# Mutational analysis of an antibody Fv designed against a cupin domain protein

The target is a cupin domain protein from Pseudomonadota, a member of a family built around a small β-barrel. The sequence used here may represent a single domain of the full protein.

Target sequence: MPFIDLDEVCEEFVTPKHSTAFGRLVTGEQVELGVLRYKKGEGAEPHQHPHEQIFLVLSGVVRATLGGEVRDLHKGQVMHVPPNLLHGIRILEDAEVISAKGIVDGVGHRI

The binding site spans strands and loops and is rich in charged side chains. The binder is an antibody Fv, composed of heavy and light variable domains.

Starting design: VH: EVQLVQSGAEVKKPGASVKVSCKASGYTFLLYGIYWVRQAPGQGLEWIGEIDPLNGDTNFNEKFKSRATLTVDTSTSTAYLELSSLRSEDTAVYYCARDIGLAYWGQGTLVTVSS VL: DIQMTQSPSSLSASVGDRVTITCKASQNIKFYLAWFQQKPGKAPKGLIRSAVILLSGVPSRFSGSGSGTDFTLTISSLQPEDFATYYCQQYDDDPLTFGQGTKVEIK

Modelled complex:
């Protein structure tokens, strides 16, 4: 269906190999949108993938590693992850985020 | 490989202080919090507190807040726990750990408090 | 403070047995629960996070289940190296608190 109500999308652990993200995914053909939540102290181990990713903080505080740089992201702040750039996160305050990720070989976040 | 290597065993008298070190390697030190936990003989595990290596912010179990100090030295990737006004009931193995799920633990430091 | 109660406090089992350990929280902690293994004289070793997610390098015979207040660690086929004490830990709210432990002994 081209119109989707997130309330009808089941929550899941979206990338359990690399992150603790829990939330809802809307999967398109070329891009996938995640509405994800994290508990303080959770996050994603540093990793890389061919997928371009844009990560927006809606609430809370997210410590981001991108390449060699570390920065704490707050509400309204964005991390742009180019393809194959090493990145990771740690949650400093319970957070809700939007993650837009490219689809490569039919797979977005579920890597 | 992630490693947390702690300082050696200590014997202290009541009223003294102890400082335990925890040297981290194999990961980006600034990215992860350092948690401190102790285990008294024959007892379970008890959380002491945590420190954010990037900015030095701490969070403590209220039981220890008045006597515990957590610090880091980012140049050596080392975290420290200092516990003051020691009593015999502070005899325990003290552990540092990384991640809130405590996936990686130091080897422990036995602190014995006896007169 | 959130109290964590493990059952049983100890059990005896044979190699190949299915072992089940439970952990009960005094309030809803959602899925913010971890399991650890500790052998005598050794530091604890993480097994499971988020109640159900197996940590890297942990054998697939270990699994976790549950949410809310009732949680279970299962060892599907006990191996000689699995004789240890197992702890649960909640991280939903401060202070972080642990179960009292369950000792798994050879029969």

Binder residues carry the prefix H: or L: for the heavy or light chain, and target residues have no prefix. Numbering runs sequentially along each chain and follows no antibody scheme. All structures and binding effects described here are computed predictions, not experimental findings.

In the starting complex, the heavy chain faces R63, R90, E45 and G41 of the target. The light chain covers the aromatic residues F13 and F22, the loop bearing P16, S19 and T20, and the charged residues K39 and E42. Each mutant is built on the current lead, meaning the best design so far, and is compared with it.

## 1. H:D99->R + H:I100->D

If H:D99->R + H:I100->D is engineered into the starting design, the target is predicted to find it a tighter partner. In CDR-H3, H:D99 originally lies near the similarly charged E45, while H:I100 rests against G41. Afterwards, H:R99 lies near K40 and H:D100 near E45, both nominally repulsive pairings, and H:Y32 gains packing against R90. That packing may help, but the contacts of the mutated residues do not explain the gain. Both mutations are carried forward.

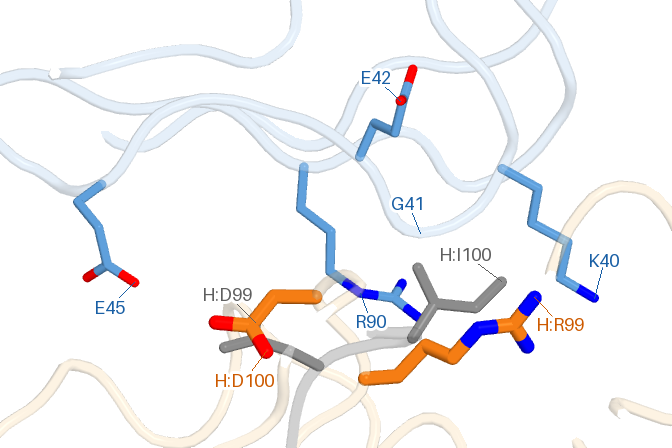
H:D99->R and H:I100->D near K40, G41, E45 and R90, with old side chains in gray, new ones in orange and target residues in blue. The close-ups each come from a single predicted structure, whose polar contacts are dashed; some don't hold up in repeat predictions, and the text doesn't count them.

## 2. H:E50->D + L:D94->L

With H:E50->D + L:D94->L in place, modelled binding is far weaker than for the current lead. In the lead, H:E50 of CDR-H2 and L:D94 of CDR-L3 both form salt bridges with K40. The mutant cannot be placed reliably on the target, so its contacts are unknown. Shortening one acidic side chain and removing the other plausibly deprives K40 of its partners, although the effects cannot be separated. The pair is discarded.

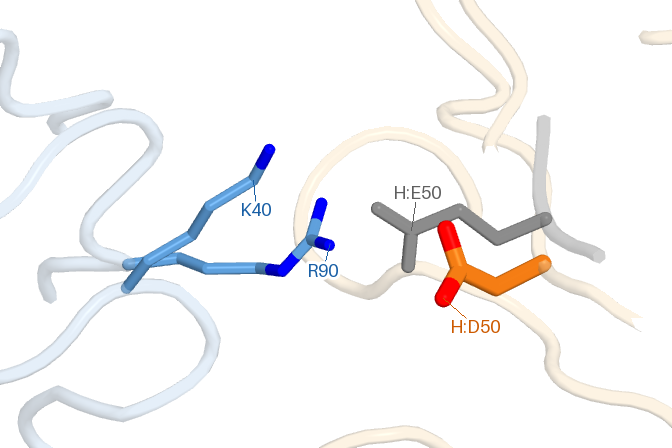
H:E50->D shown with target residues K40 and R90.

## 3. L:V52->F + L:I53->R

The L:V52->F + L:I53->R mutant looks, in prediction, like a worse binder than the current lead. In CDR-L2, L:V52 only grazes F13, whereas phenylalanine packs against it. L:R53 retains the isoleucine's contacts with F13 and P16 and adds a hydrogen bond to the P16 backbone. However, L:R49 loses its hydrogen bonds to the backbone of P16 and S19, and L:Y91 no longer packs against E42. The larger side chains may therefore displace interactions worth more than those they create. The lead is unchanged.

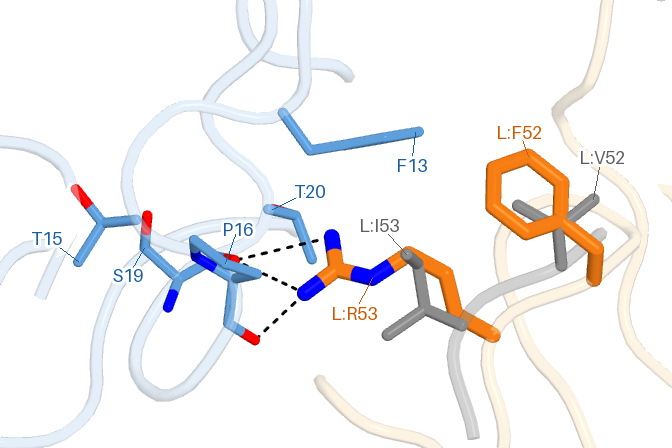
L:V52->F and L:I53->R shown with target residues F13, P16, S19 and T20.

## 4. H:R99->E

For H:R99->E, the predicted outcome is a large loss of affinity. The glutamate removes the positive charge beside K40, lies against G41 and forms a salt bridge with R90. These apparently favorable changes do not account for the result, which shows that a new salt bridge need not improve the complex as a whole. H:R99 is retained.

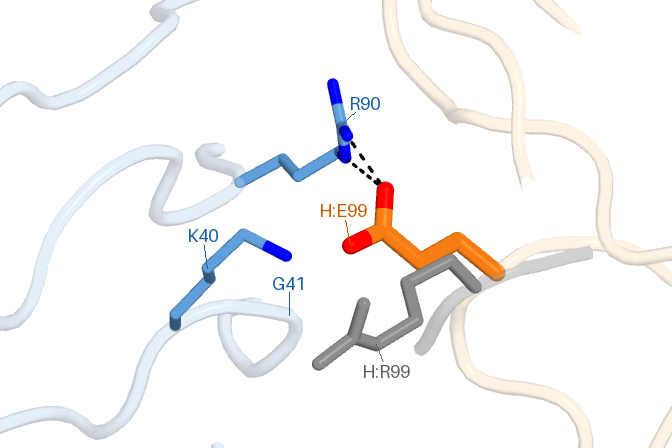
H:R99->E shown with target residues K40, G41 and R90.

## 5. H:D100->G + L:R49->L

If H:D100->G + L:R49->L is introduced, the target is expected to find the Fv a looser partner. Glycine removes the acid near E45 and makes only marginal contact with G41 and R90. At framework position L:49, leucine still packs against T20 but cannot reproduce the arginine's hydrogen bonds to the P16 and S19 backbone. Elsewhere, H:Y32 gains packing against E45, while the salt bridge between H:E50 and K40 disappears. The lost polar contacts are a likely cause, though a more flexible CDR-H3 could also contribute. Neither mutation is kept.

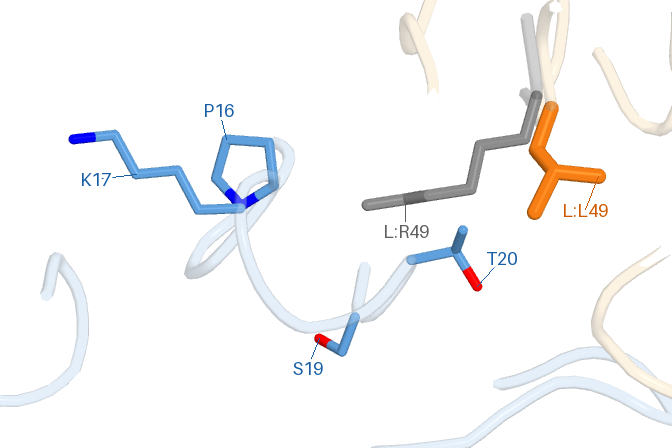
L:R49->L shown with target residues P16, K17, S19 and T20.

## 6. H:G101->H + L:K30->N

With H:G101->H + L:K30->N in place, computed binding is stronger than for the current lead. H:G101 merely brushes G41, but histidine reaches T20 and G43 and hydrogen-bonds to R90. Its ring offers both a packing surface and polar nitrogens, which suits this mixed environment. In CDR-L1, asparagine removes a positive charge beside K39 and sits at the edge of contact with R37, while L:Y32 gains a hydrogen bond to R37. Better filling and reduced repulsion may both contribute, and the mutations enter the lead together.

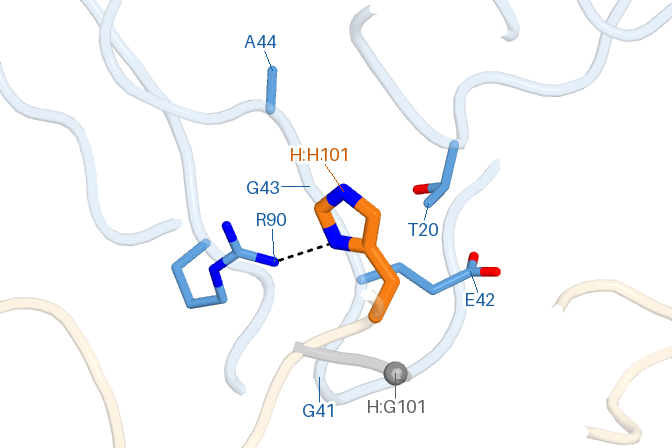
H:G101->H shown with target residues T20, G41, G43 and R90.

## 7. H:L30->A + L:R49->G

The H:L30->A + L:R49->G mutant is predicted to be a far worse binder than the current lead. Position H:30 keeps its hydrogen bond to R63, which is made through the binder's backbone. Glycine at L:49 gives up the hydrogen bonds to P16 and S19 and most of the contact with T20. H:H101 also loses its packing against G43 and its bond to R90. The contacts point to removal of the arginine as the likelier cause, although this mutant does not isolate it. Both mutations are dropped.

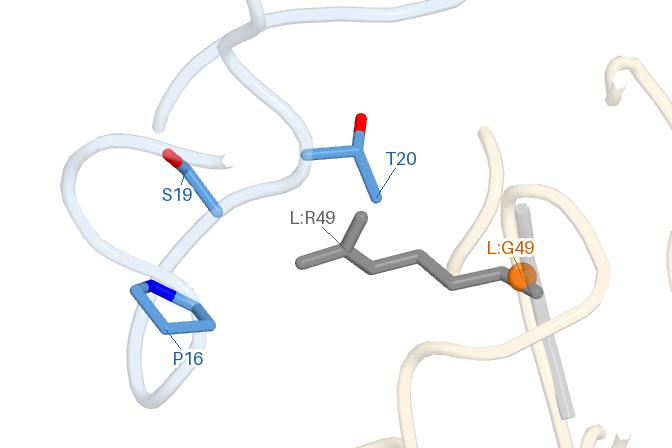
L:R49->G shown with target residues P16, S19 and T20.

## 8. H:Y32->L + H:L102->K

For H:Y32->L + H:L102->K, the prediction is a large loss of affinity. Leucine at H:32 still lies against R90 but lacks the tyrosine's hydrogen bond to E45. Lysine at H:102 replaces packing against E45 with a salt bridge. Beyond these sites, H:L30 loses its bond to R63, H:L31 its packing against R63, and H:R99 its packing against K40. The new ion pair seems unable to offset a broader loosening of the heavy chain's hold. The current lead stands.

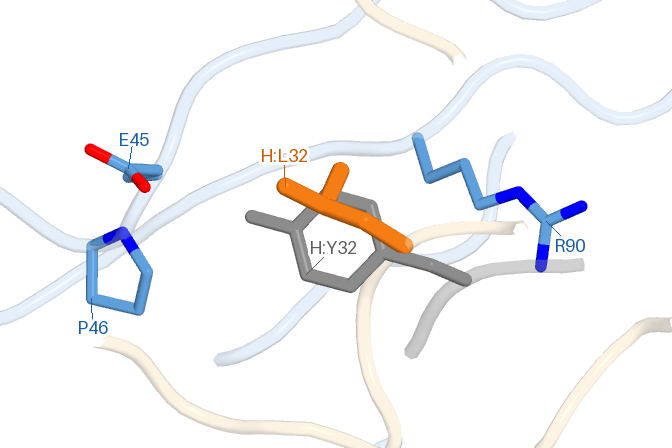
H:Y32->L shown with target residues E45, P46 and R90.

## 9. H:L30->D

If H:L30->D is engineered into the lead, the target is predicted to find it an essentially unchanged partner. Leucine and aspartate both hydrogen-bond to R63 through their main chain, which probably explains why such different side chains are interchangeable here. The mutation is not adopted.

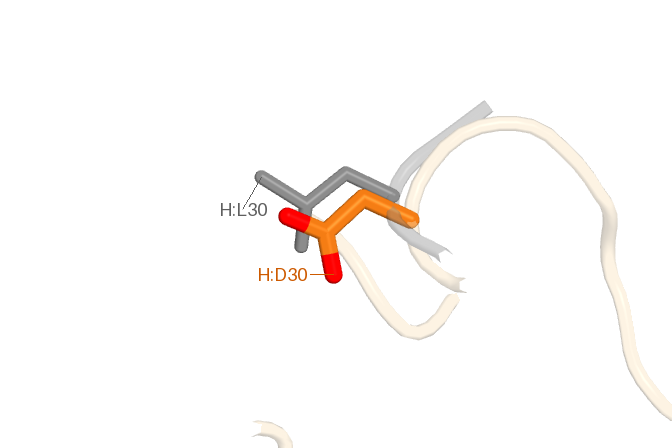
H:L30->D, with no target residue near enough to be drawn.

## 10. H:L31->T + L:Y32->S

With H:L31->T + L:Y32->S in place, predicted binding is much weaker than for the current lead. H:L31 packs against the strand residues R63, T65 and V70, which threonine scarcely reaches. L:Y32 hydrogen-bonds to R37 and lies against K39 and E42, whereas serine retains only a glancing contact with K39. Packing against K39 also passes from L:Y91 to L:D92. Both mutations shrink well-engaged side chains, so lost surface fit at either site could explain the decline. Neither is carried forward.

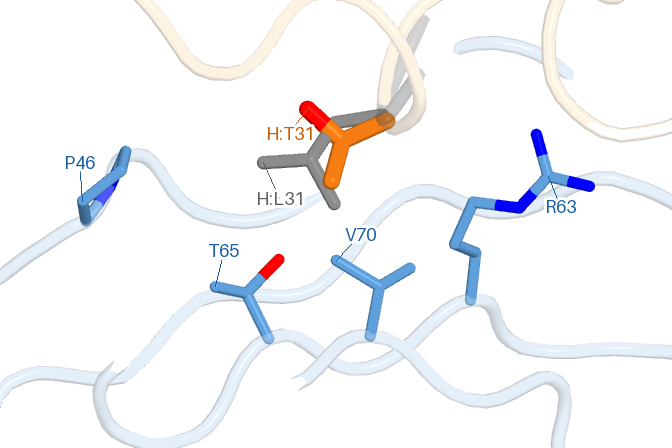
H:L31->T shown with target residues P46, R63, T65 and V70.

## 11. H:R99->D + L:F31->H

As modelled, the H:R99->D + L:F31->H mutant looks like a far worse binder than the current lead. Histidine preserves the phenylalanine's packing against F13 and F22. Aspartate at H:99 exchanges the contact with K40 for packing and a salt bridge with R90. Meanwhile, H:H101 loses its bond to R90 and shifts its packing from G43 to E42, and H:L31 loses V70. An acid at H:99 may compete with H:H101 for R90, but this is at most a partial explanation, since H:R99->E is also unfavorable without that histidine. The lead is retained.

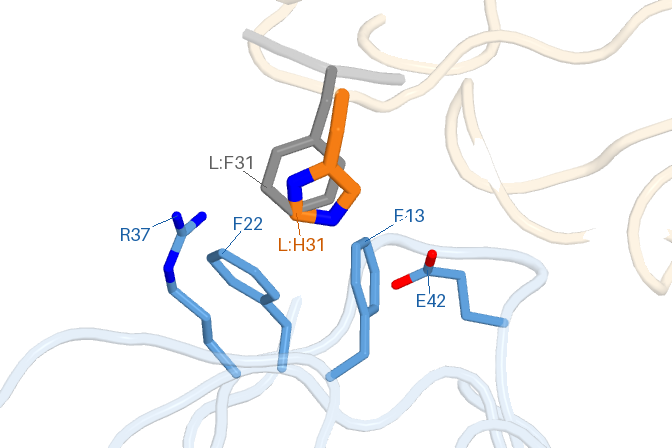
L:F31->H shown with target residues F13, F22, R37 and E42.

## 12. H:D100->V

For H:D100->V, the computed outcome is a large loss of affinity. The aspartate lies near E45, so its removal might seem to relieve repulsion, yet the valine mutant yields no dependable bound structure. The lead's contacts do not explain this. One possibility is that aspartate supports the shape of CDR-H3, which would also fit the poorer predictions for designs bearing isoleucine or glycine here. H:D100 stays.

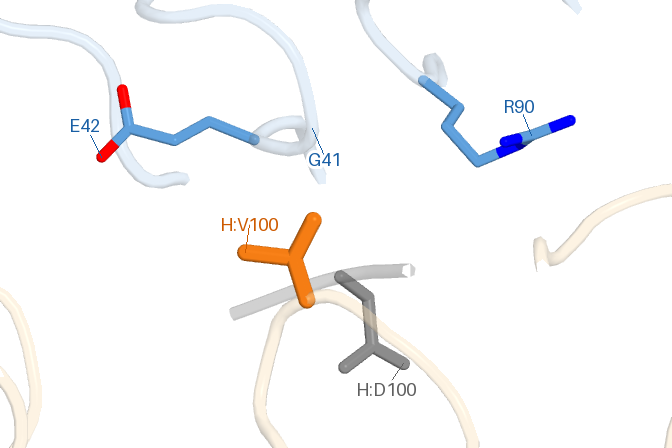
H:D100->V shown with target residues G41, E42 and R90.

## 13. H:N55->I

If H:N55->I is introduced, the target is expected to find the Fv a much looser partner. Asparagine and isoleucine both make only slight contact with R63, so the interface offers no clear cause. Asparagine readily adopts turn conformations that β-branched residues resist, and the mutation may disturb CDR-H2 for that reason. It is not kept.

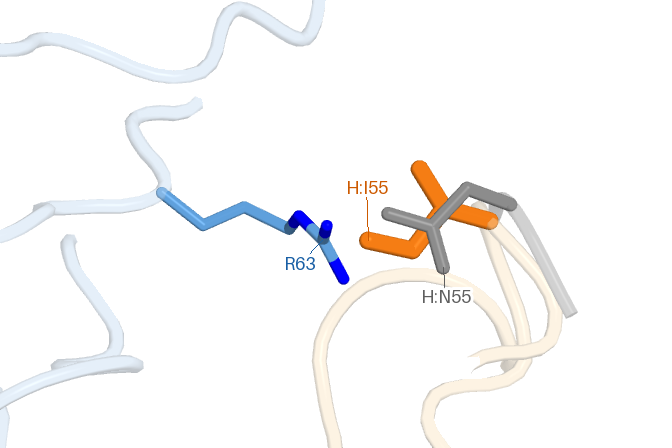
H:N55->I shown with target residue R63.

## 14. H:D52->N + H:R99->N

With H:D52->N + H:R99->N in place, modelled binding is far weaker than for the current lead. In the lead, H:D52 forms a salt bridge with R63 and H:R99 packs against K40. The mutant's binding geometry is too uncertain to describe. A neutral amide cannot replace the ion pair with R63, and asparagine is much shorter than arginine, so either mutation could be responsible. Both are set aside.

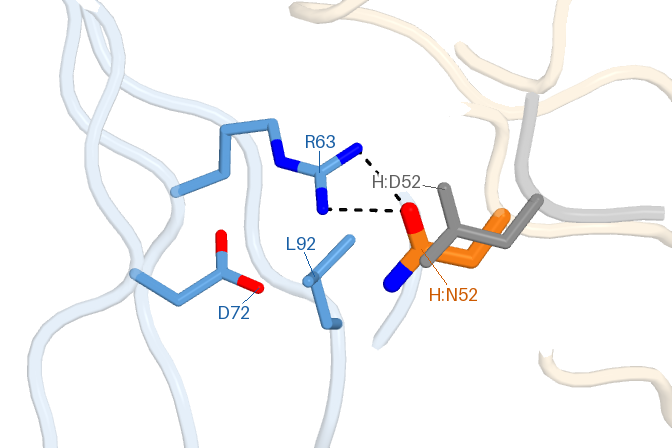
H:D52->N shown with target residues R63, D72 and L92.

## 15. H:G33->A

The H:G33->A mutant looks, by prediction, like a better binder than the current lead. Neither glycine nor alanine at this CDR-H1 position makes persistent contact with the target, so the benefit appears indirect. The added methyl group may restrict the backbone or improve internal packing, steadying the neighboring H:L31 and H:Y32. This mutant becomes the current lead.

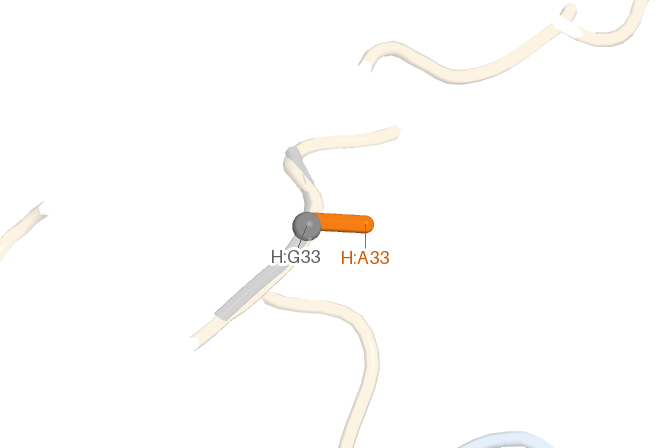
H:G33->A, with no target residue near enough to be drawn.

## 16. H:L30->D + L:F31->H

For H:L30->D + L:F31->H, the predicted outcome is no appreciable change in affinity. The main-chain hydrogen bond from H:30 to R63 persists, and histidine at L:31 packs against F13 and F22 as phenylalanine does. Because H:L30->D alone is neutral in mutant 9, L:F31->H also appears to be tolerated. This suggests that H:R99->D drives the loss in mutant 11. The lead remains as it is.

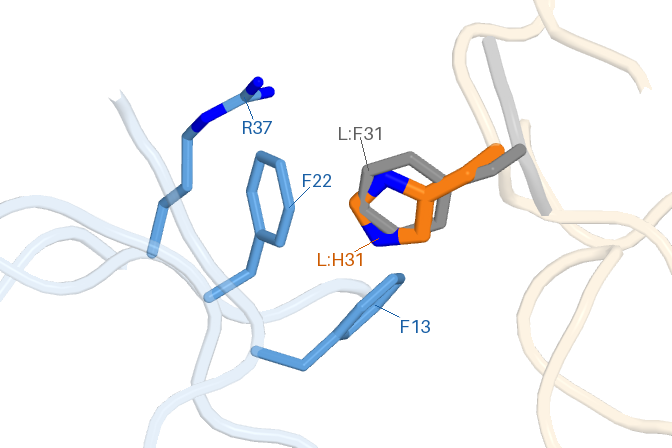
L:F31->H shown with target residues F13, F22 and R37.

## The final design and the preferences of the target

The best design overall is mutant 15, which carries H:G33->A + H:D99->R + H:I100->D + H:G101->H + L:K30->N. It is predicted to be a far better binder than the starting Fv, and its interface is modelled with confidence.

Final design: VH: EVQLVQSGAEVKKPGASVKVSCKASGYTFLLYAIYWVRQAPGQGLEWIGEIDPLNGDTNFNEKFKSRATLTVDTSTSTAYLELSSLRSEDTAVYYCARRDHLAYWGQGTLVTVSS VL: DIQMTQSPSSLSASVGDRVTITCKASQNINFYLAWFQQKPGKAPKGLIRSAVILLSGVPSRFSGSGSGTDFTLTISSLQPEDFATYYCQQYDDDPLTFGQGTKVEIK

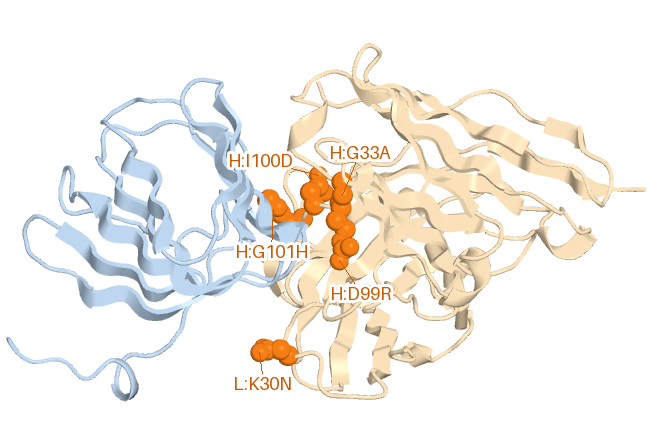
The final complex, with the target in pale blue, the binder in pale orange and side chains that differ from the starting design as orange spheres.

The predictions favor acidic partners for several of the target's basic residues: H:E50 and L:D94 for K40, H:D52 for R63, and L:D92 for K39. The acidic E45 is met in turn by H:R98 and H:Y32. Substantial side chains supply the packing, with leucine at H:31 against R63, T65 and V70, and tyrosines at L:32 and L:91 against K39 and E42. A ring at L:31, either phenylalanine or histidine, covers F13 and F22. Arginine at L:49 bonds to the backbone of P16 and S19, and the best designs pair histidine at H:101, reaching T20, G43 and R90, with a neutral residue at L:30.

The predictions also favor H:A33, H:N55, H:R99 and H:D100, for reasons that direct contacts do not reveal and that may involve loop shape. Position H:30, which binds through its backbone, accepts leucine or aspartate. The changes they argue against are placing an acid at H:99 despite its salt bridge with R90, putting β-branched hydrophobic residues at H:55 or H:100, enlarging L:52 and L:53 together, and shortening or neutralizing the side chains that carry the interface.